The starting design was an 89-residue helical minibinder that lay against Immunity protein 44, from Bacillota, mainly through its first helix.

The target sequence: MDFDKSSIEEEYAGQDRYRIVICGANSYDKKYYFNKKFDNLPTNIKEELHIICVLFTEEAGGIFTISFTPFGHIEFDTRHEEGDLLYDEISARLLIKEIRMRKREMLDALSIYFRVTFLHQNPADLIENYEEEEP

The starting binder: METREERRKKLKDVMDAIAGLFLLHRILNGLFEKKEFFKELVEEFNKKFDEYVDNPEALEKFHERQLELLEDAPEMQEIWRKLFGQLFE

Predicted structure:
Amino acid sequence: MDFDKSSIEEEYAGQDRYRIVICGANSYDKKYYFNKKFDNLPTNIKEELHIICVLFTEEAGGIFTISFTPFGHIEFDTRHEEGDLLYDEISARLLIKEIRMRKREMLDALSIYFRVTFLHQNPADLIENYEEEEP
Amino acid sequence: METREERRKKLKDVMDAIAGLFLLHRILNGLFEKKEFFKELVEEFNKKFDEYVDNPEALEKFHERQLELLEDAPEMQEIWRKLFGQLFE
């Protein structure tokens, strides 16, 4: 692991064959990473993702990333250094649950965006399915 | 130096990028005001895709027409201009 700059960027950008990292925050070096592949997302969405990641690591510590799975679902990943007594795993799990609840619409929209843009799925099919799932 | 297959892929990738962003805006903003516009756009593109690959004049007219249809949706028009415009550079 390199102490140098951009450790999240270097570690996650295009390295994981099963996941594509959108963004992440590292509480140990106080850095935020955003994947340039998604630069065309609206500015307000990128700002919200930034806030989510930074607030998460301020509350729970460690390293937090938001990623797309190969099927286009949103996944959250947390890690911490060995011996980090300040990392709060219980708070991390509660925060992830809260994010999924409070930001459900944004996360669903991001999933659909990825599936159309990068997985080339038919937009008409995705609109139909999304509208059926809304309460 | 682009082959036909490379032009075809580039056009498809640009349209899927635009479609993904349009859907994201529809979901988050509650409504893309012209719901029929999006469905007609997808249908027209799929129907005339090979023509747009092979005919630069038709492609340019398609581009200009979409900019006109998006005059009342400036954020979506900007997305279209930024991404689709790349095909002419």

In that helix, L21, L23, L24, I27 and L28 rested on a surface including target P42, A109, Y113 and I127, while D16 hydrogen-bonded to target H120. From the second helix, F38 and V42 met target P123. All structures and binding effects described here were computed, and none was measured. Residues belong to the binder unless marked as the target's.

The first round tried A73D, at a loop alanine with no steady target contact. Under this substitution, predicted affinity moved downward. The aspartate made no lasting contact either, and the R26 salt bridge to target E131 disappeared, suggesting an indirect effect.

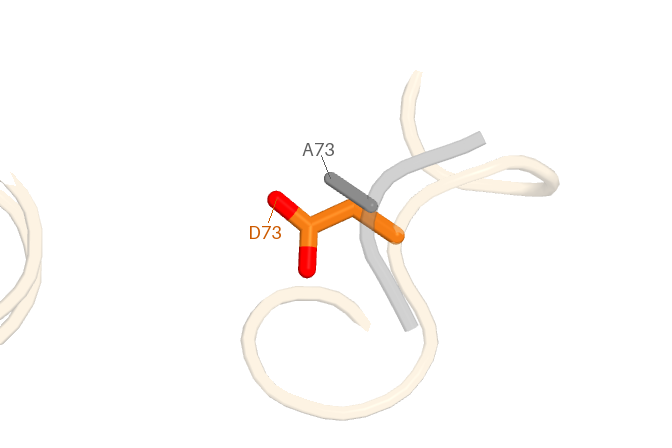
A73D is shown with the old side chain gray and the new one orange; target residues, blue in these close-ups, are too distant to appear. Each close-up shows one of several predicted models, with close polar atoms joined by dashes; a bond that most other predictions lack is treated as absent in the text.

Round two returned to the start and paired A73D with W80F, in helix four, also without steady target contact. Through this pair, predicted affinity rose, giving the best design so far. Neither new residue engaged the target, but E75 now hydrogen-bonded to target T43 and M76 met target P42. Since A73D alone had hurt, W80F probably supplied the gain, perhaps by letting helix four settle differently. Both were carried forward.

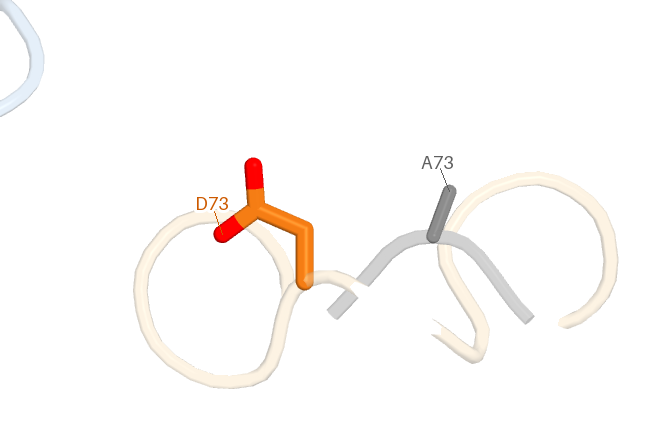
A73D appears with the old binder laid onto the new pose and no target residue nearby.

Round three combined L21F and I27M. L21 had touched target N40, L41 and Y113, and I27 target A109, I112 and Y130. For this variant, the interface was predicted to bind far worse. No reliable pose emerged, leaving the cause unresolved.

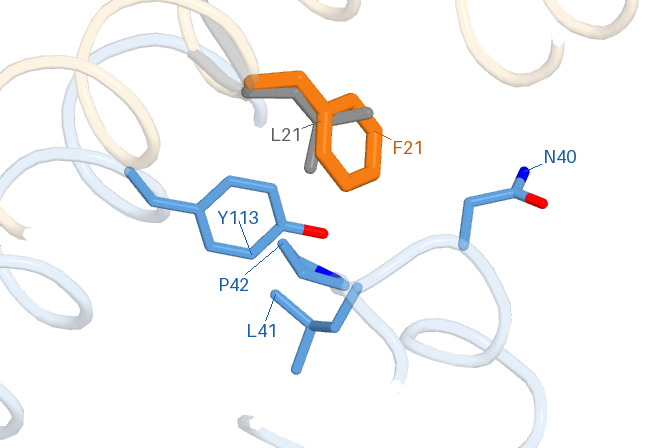
L21F is shown with target N40, L41, P42 and Y113.

Round four changed that same leucine alone, with L21W. Under this substitution, computed affinity moved sharply downward. Tryptophan hydrogen-bonded to the backbone of target N40 and touched target P42, but lost target L41 and Y113, while E75 and M76 let go. The large ring probably could not fit where leucine had.

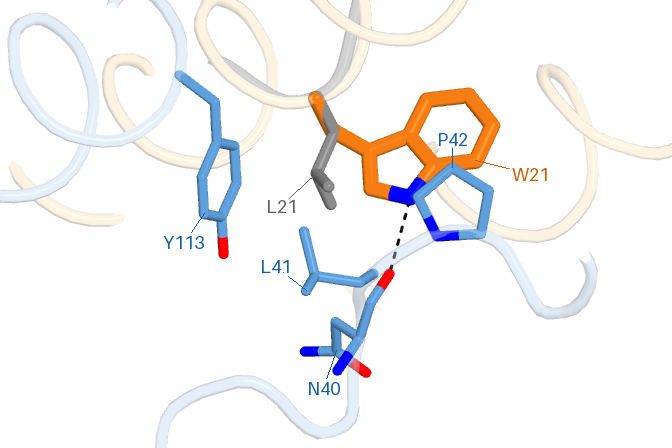
L21W is shown with target N40, L41, P42 and Y113.

Round five paired L21P with F38Y, whose phenylalanine had rested on target P123 and I127. With the binder so modified, predicted affinity fell steeply. Proline still reached target N40 and Y113, but the tyrosine held no steady contact. Either proline's strain on a helix or the added hydroxyl could have been responsible.

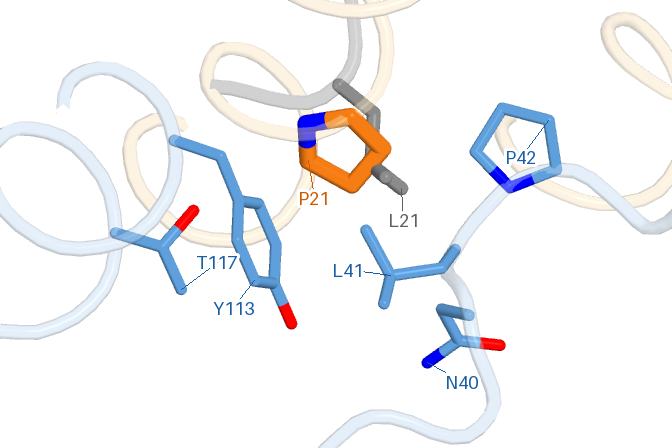
L21P appears beside target N40, L41, P42, Y113 and T117.

Round six joined L21Y to K82R, at a lysine that had grazed target N40. For this variant, modelled binding was far worse. Arginine gained a hydrogen bond to target N40, but tyrosine exchanged the leucine's partners for target P42. That echoed tryptophan, again suggesting a poor fit for rings.

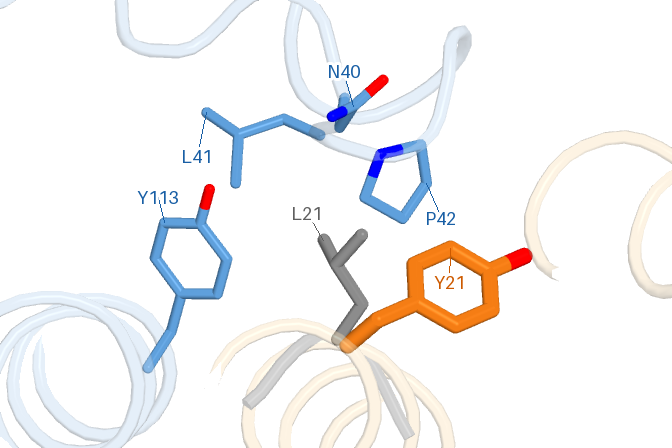
L21Y appears beside target N40, L41, P42 and Y113.

Round seven tried F32K, in helix two, where phenylalanine had leaned on target I127. Under it, expected affinity moved far downward. Lysine found no steady partner, and although contacts formed elsewhere, E75 and M76 lost theirs. The cost may have come from a shifted pose that disengaged those helix-four residues.

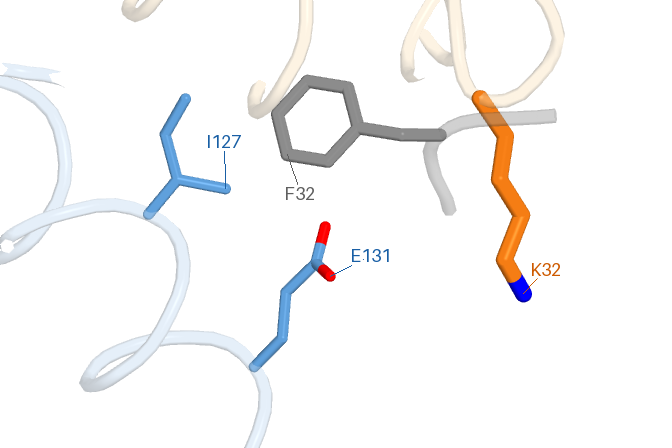
F32K is shown with target I127 and E131.

Round eight brought A17V and L23Q. A17 had brushed target T117, and L23 had sat against target I112, P123 and I127. Through these substitutions, predicted affinity fell greatly. Valine settled against target T117, but glutamine kept only target I112, and F38 lost its contacts. A polar amide probably suited this hydrophobic patch poorly, though it was not tested alone.

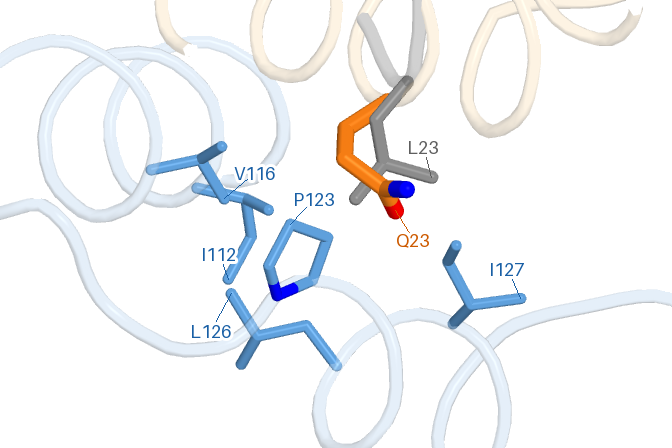
L23Q is shown among target I112, V116, P123, L126 and I127.

Round nine combined I27H and V42W, replacing the isoleucine by target A109, I112 and Y130 and the valine by target P123 and A124. For this variant, predicted binding was about the same. Histidine kept target A109 and Y130 and hydrogen-bonded to the backbone of target E105, while tryptophan kept target P123. Gains and losses may have balanced, and neither substitution was retained.

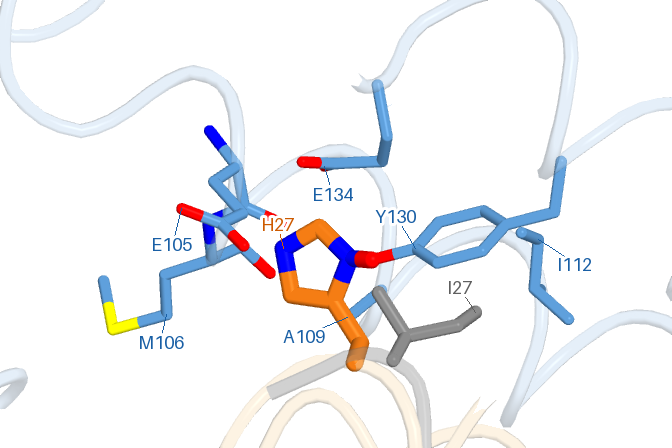
I27H appears with target residues including E105, A109, I112 and Y130.

Round ten tried L70V in helix three and G85K in helix four, where neither residue had steadily touched the target. Under this pair, predicted affinity moved upward, and both joined the best design so far. The new side chains also stayed off the target, while D16 gained contact with target V116 and F38 lost target I127. The contacts did not explain the improvement.

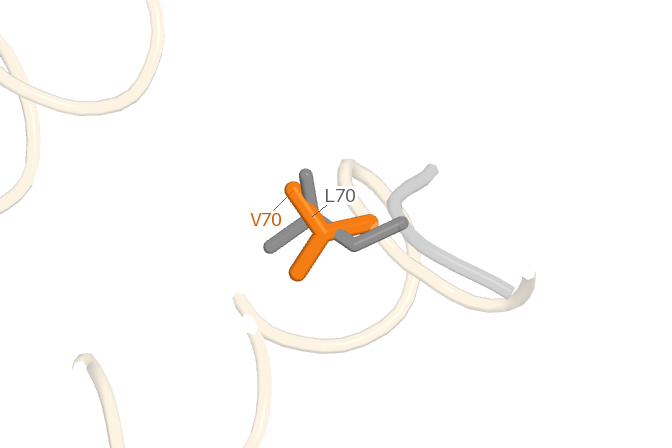
L70V is shown with no target residue close enough to draw.

Round eleven paired D16T with I27V. D16 had touched target V116 and hydrogen-bonded to target H120, and I27 had met target E105, A109, I112 and Y130. With these modifications, computed affinity fell sharply. Threonine lost the hydrogen bond, and valine reached only target A109 and Y130. Either loss might have mattered.

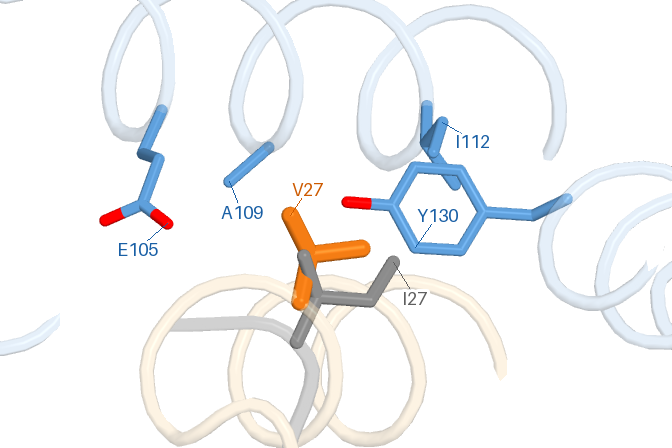
I27V is shown with target E105, A109, I112 and Y130.

Round twelve combined A17V, at the alanine skimming target T117, with L21A, at the leucine against target N40, L41 and Y113. For this variant, the interface was predicted to bind far worse. Valine touched target N40 and T117, but alanine scarcely reached the target. It probably left a gap, although A17V, present in round eight too, could have contributed.

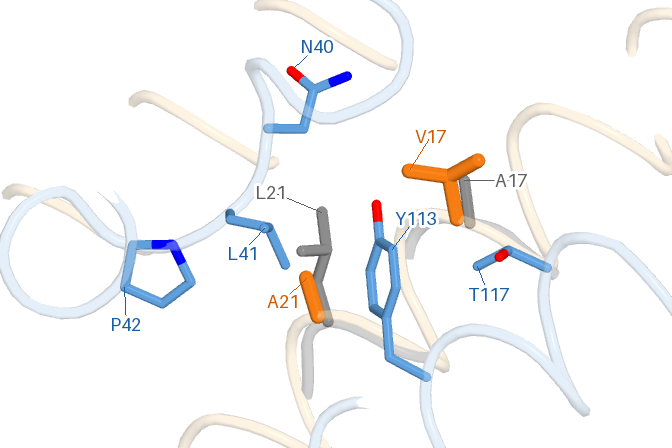
L21A and A17V appear with target N40, L41, P42, Y113 and T117.

Round thirteen tried N46D, at a helix-two asparagine with no steady target contact. Under it, modelled affinity moved upward, making this the best design so far. Aspartate also stayed clear, but R26 regained its salt bridge to target E131 and F32 met target E134. The benefit was presumably indirect.

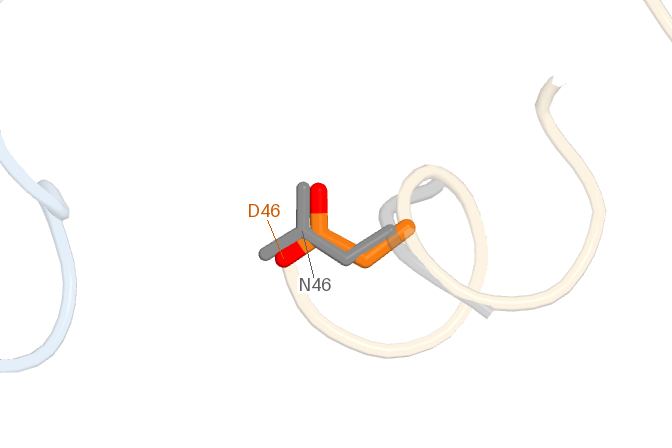
N46D is shown without any nearby target residue.

Round fourteen introduced K48N and A58K, in helices two and three, both off the interface. Through these changes, predicted affinity held roughly steady. Neither new residue engaged the target, which probably explained the indifference, and neither was kept.

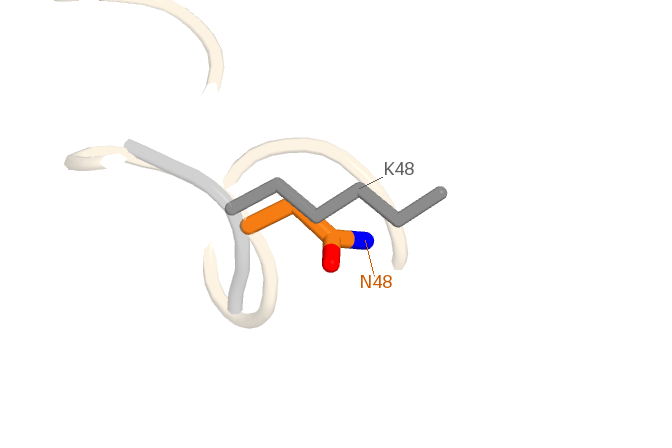
K48N appears with no target residue in range.

Round fifteen tried F32E, at the phenylalanine now resting on target E134. For this variant, expected binding was little different, and phenylalanine stayed. Glutamate sat near the like-charged target E131 without evident cost. The ring thus seemed dispensable here, and the earlier lysine result may have reflected its charge or that design's different pose.

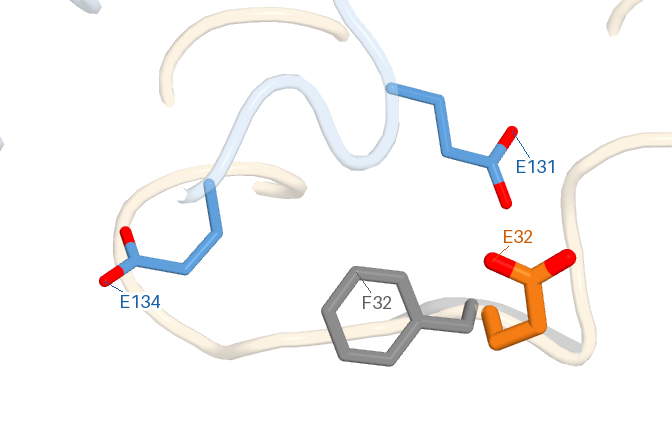
F32E is shown with target E131 and E134.

Round sixteen combined K12H and R26H. K12 had grazed target H120, while R26 had touched target I127 and paired with target E131. Under these substitutions, predicted affinity hardly moved, and they were set aside. H12 rested on target H120, and H26 kept target I127 without the salt bridge. That bridge was perhaps worth little, or its loss was offset.

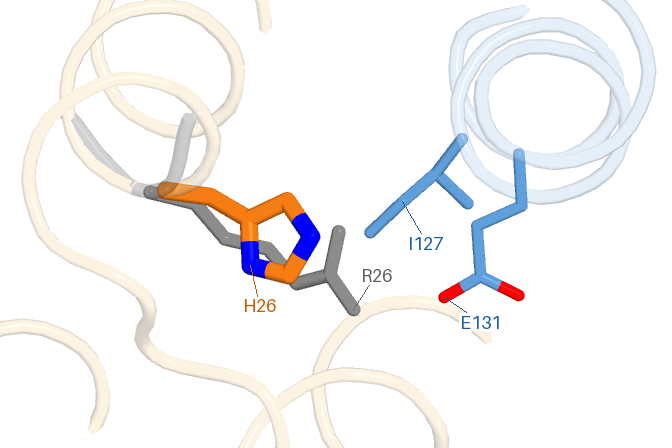
R26H is shown with target I127 and E131.

Round seventeen brought E75R and L83F. E75 had hydrogen-bonded to the side chain and backbone of target T43, and L83 had touched target N40. With the binder so altered, computed affinity fell steeply. Phenylalanine kept target N40, but arginine found no steady partner, and L21 and R26 lost contacts. Arginine's side chain cannot accept hydrogen bonds as glutamate's does, a plausible part of the cost.

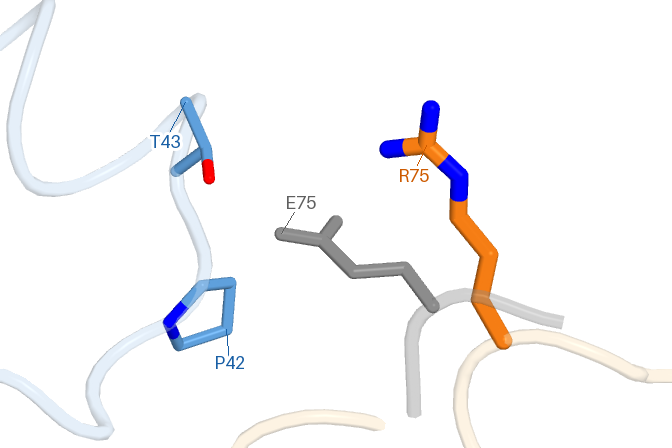
E75R appears beside target P42 and T43.

Round eighteen replaced that glutamate through E75M and added L24M, at the leucine among target P42, A109, L110 and Y113. For this variant, the interface was predicted to bind worse. M24 kept those partners and added target L41, whereas M75 touched target P42 without bonding to target T43. Losing those bonds was again a likely cause, though not an isolated one.

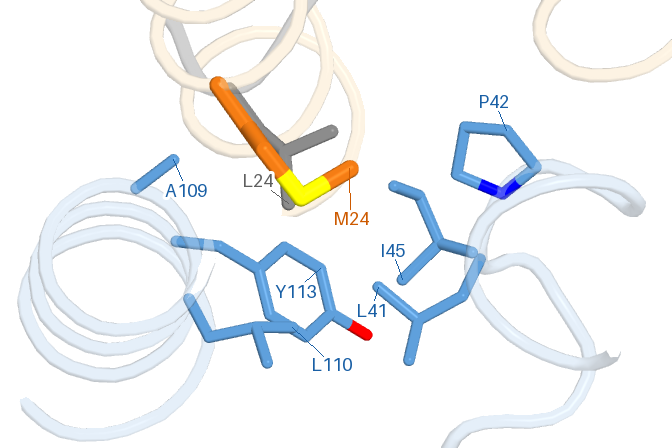
L24M is shown among target L41, P42, I45, A109, L110 and Y113.

The best design overall came from round thirteen. It carried N46D, L70V, A73D, W80F and G85K, and was predicted to bind far better than the start.

Its sequence: METREERRKKLKDVMDAIAGLFLLHRILNGLFEKKEFFKELVEEFDKKFDEYVDNPEALEKFHERQLELVEDDPEMQEIFRKLFKQLFE

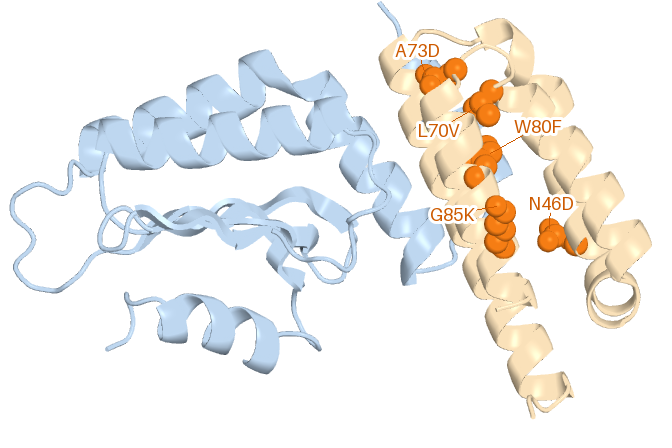
The whole final complex is shown with the target pale blue, the binder pale orange and the side chains that differ from the start as orange spheres.

The predictions favored an aliphatic face on helix one: L21 against target N40, L41 and Y113, and L23 against target I112, P123 and I127, alongside L24, I27 and the untested L28 around target A109. They also favored keeping carboxylates as hydrogen-bond partners, D16 for target H120 and E75 for target T43, and phenylalanine at 38 against target P123, although that evidence came from paired substitutions. Histidine at 26 or 27 and tryptophan at 42 were tolerated in the pairs tried.

The models argued against rings, proline or alanine at 21, glutamine at 23, lysine at 32, and giving up the bonds to target T43. Every retained substitution lay outside steady contact with the target, so the predictions favored preserving the binding face while adjusting the scaffold behind it.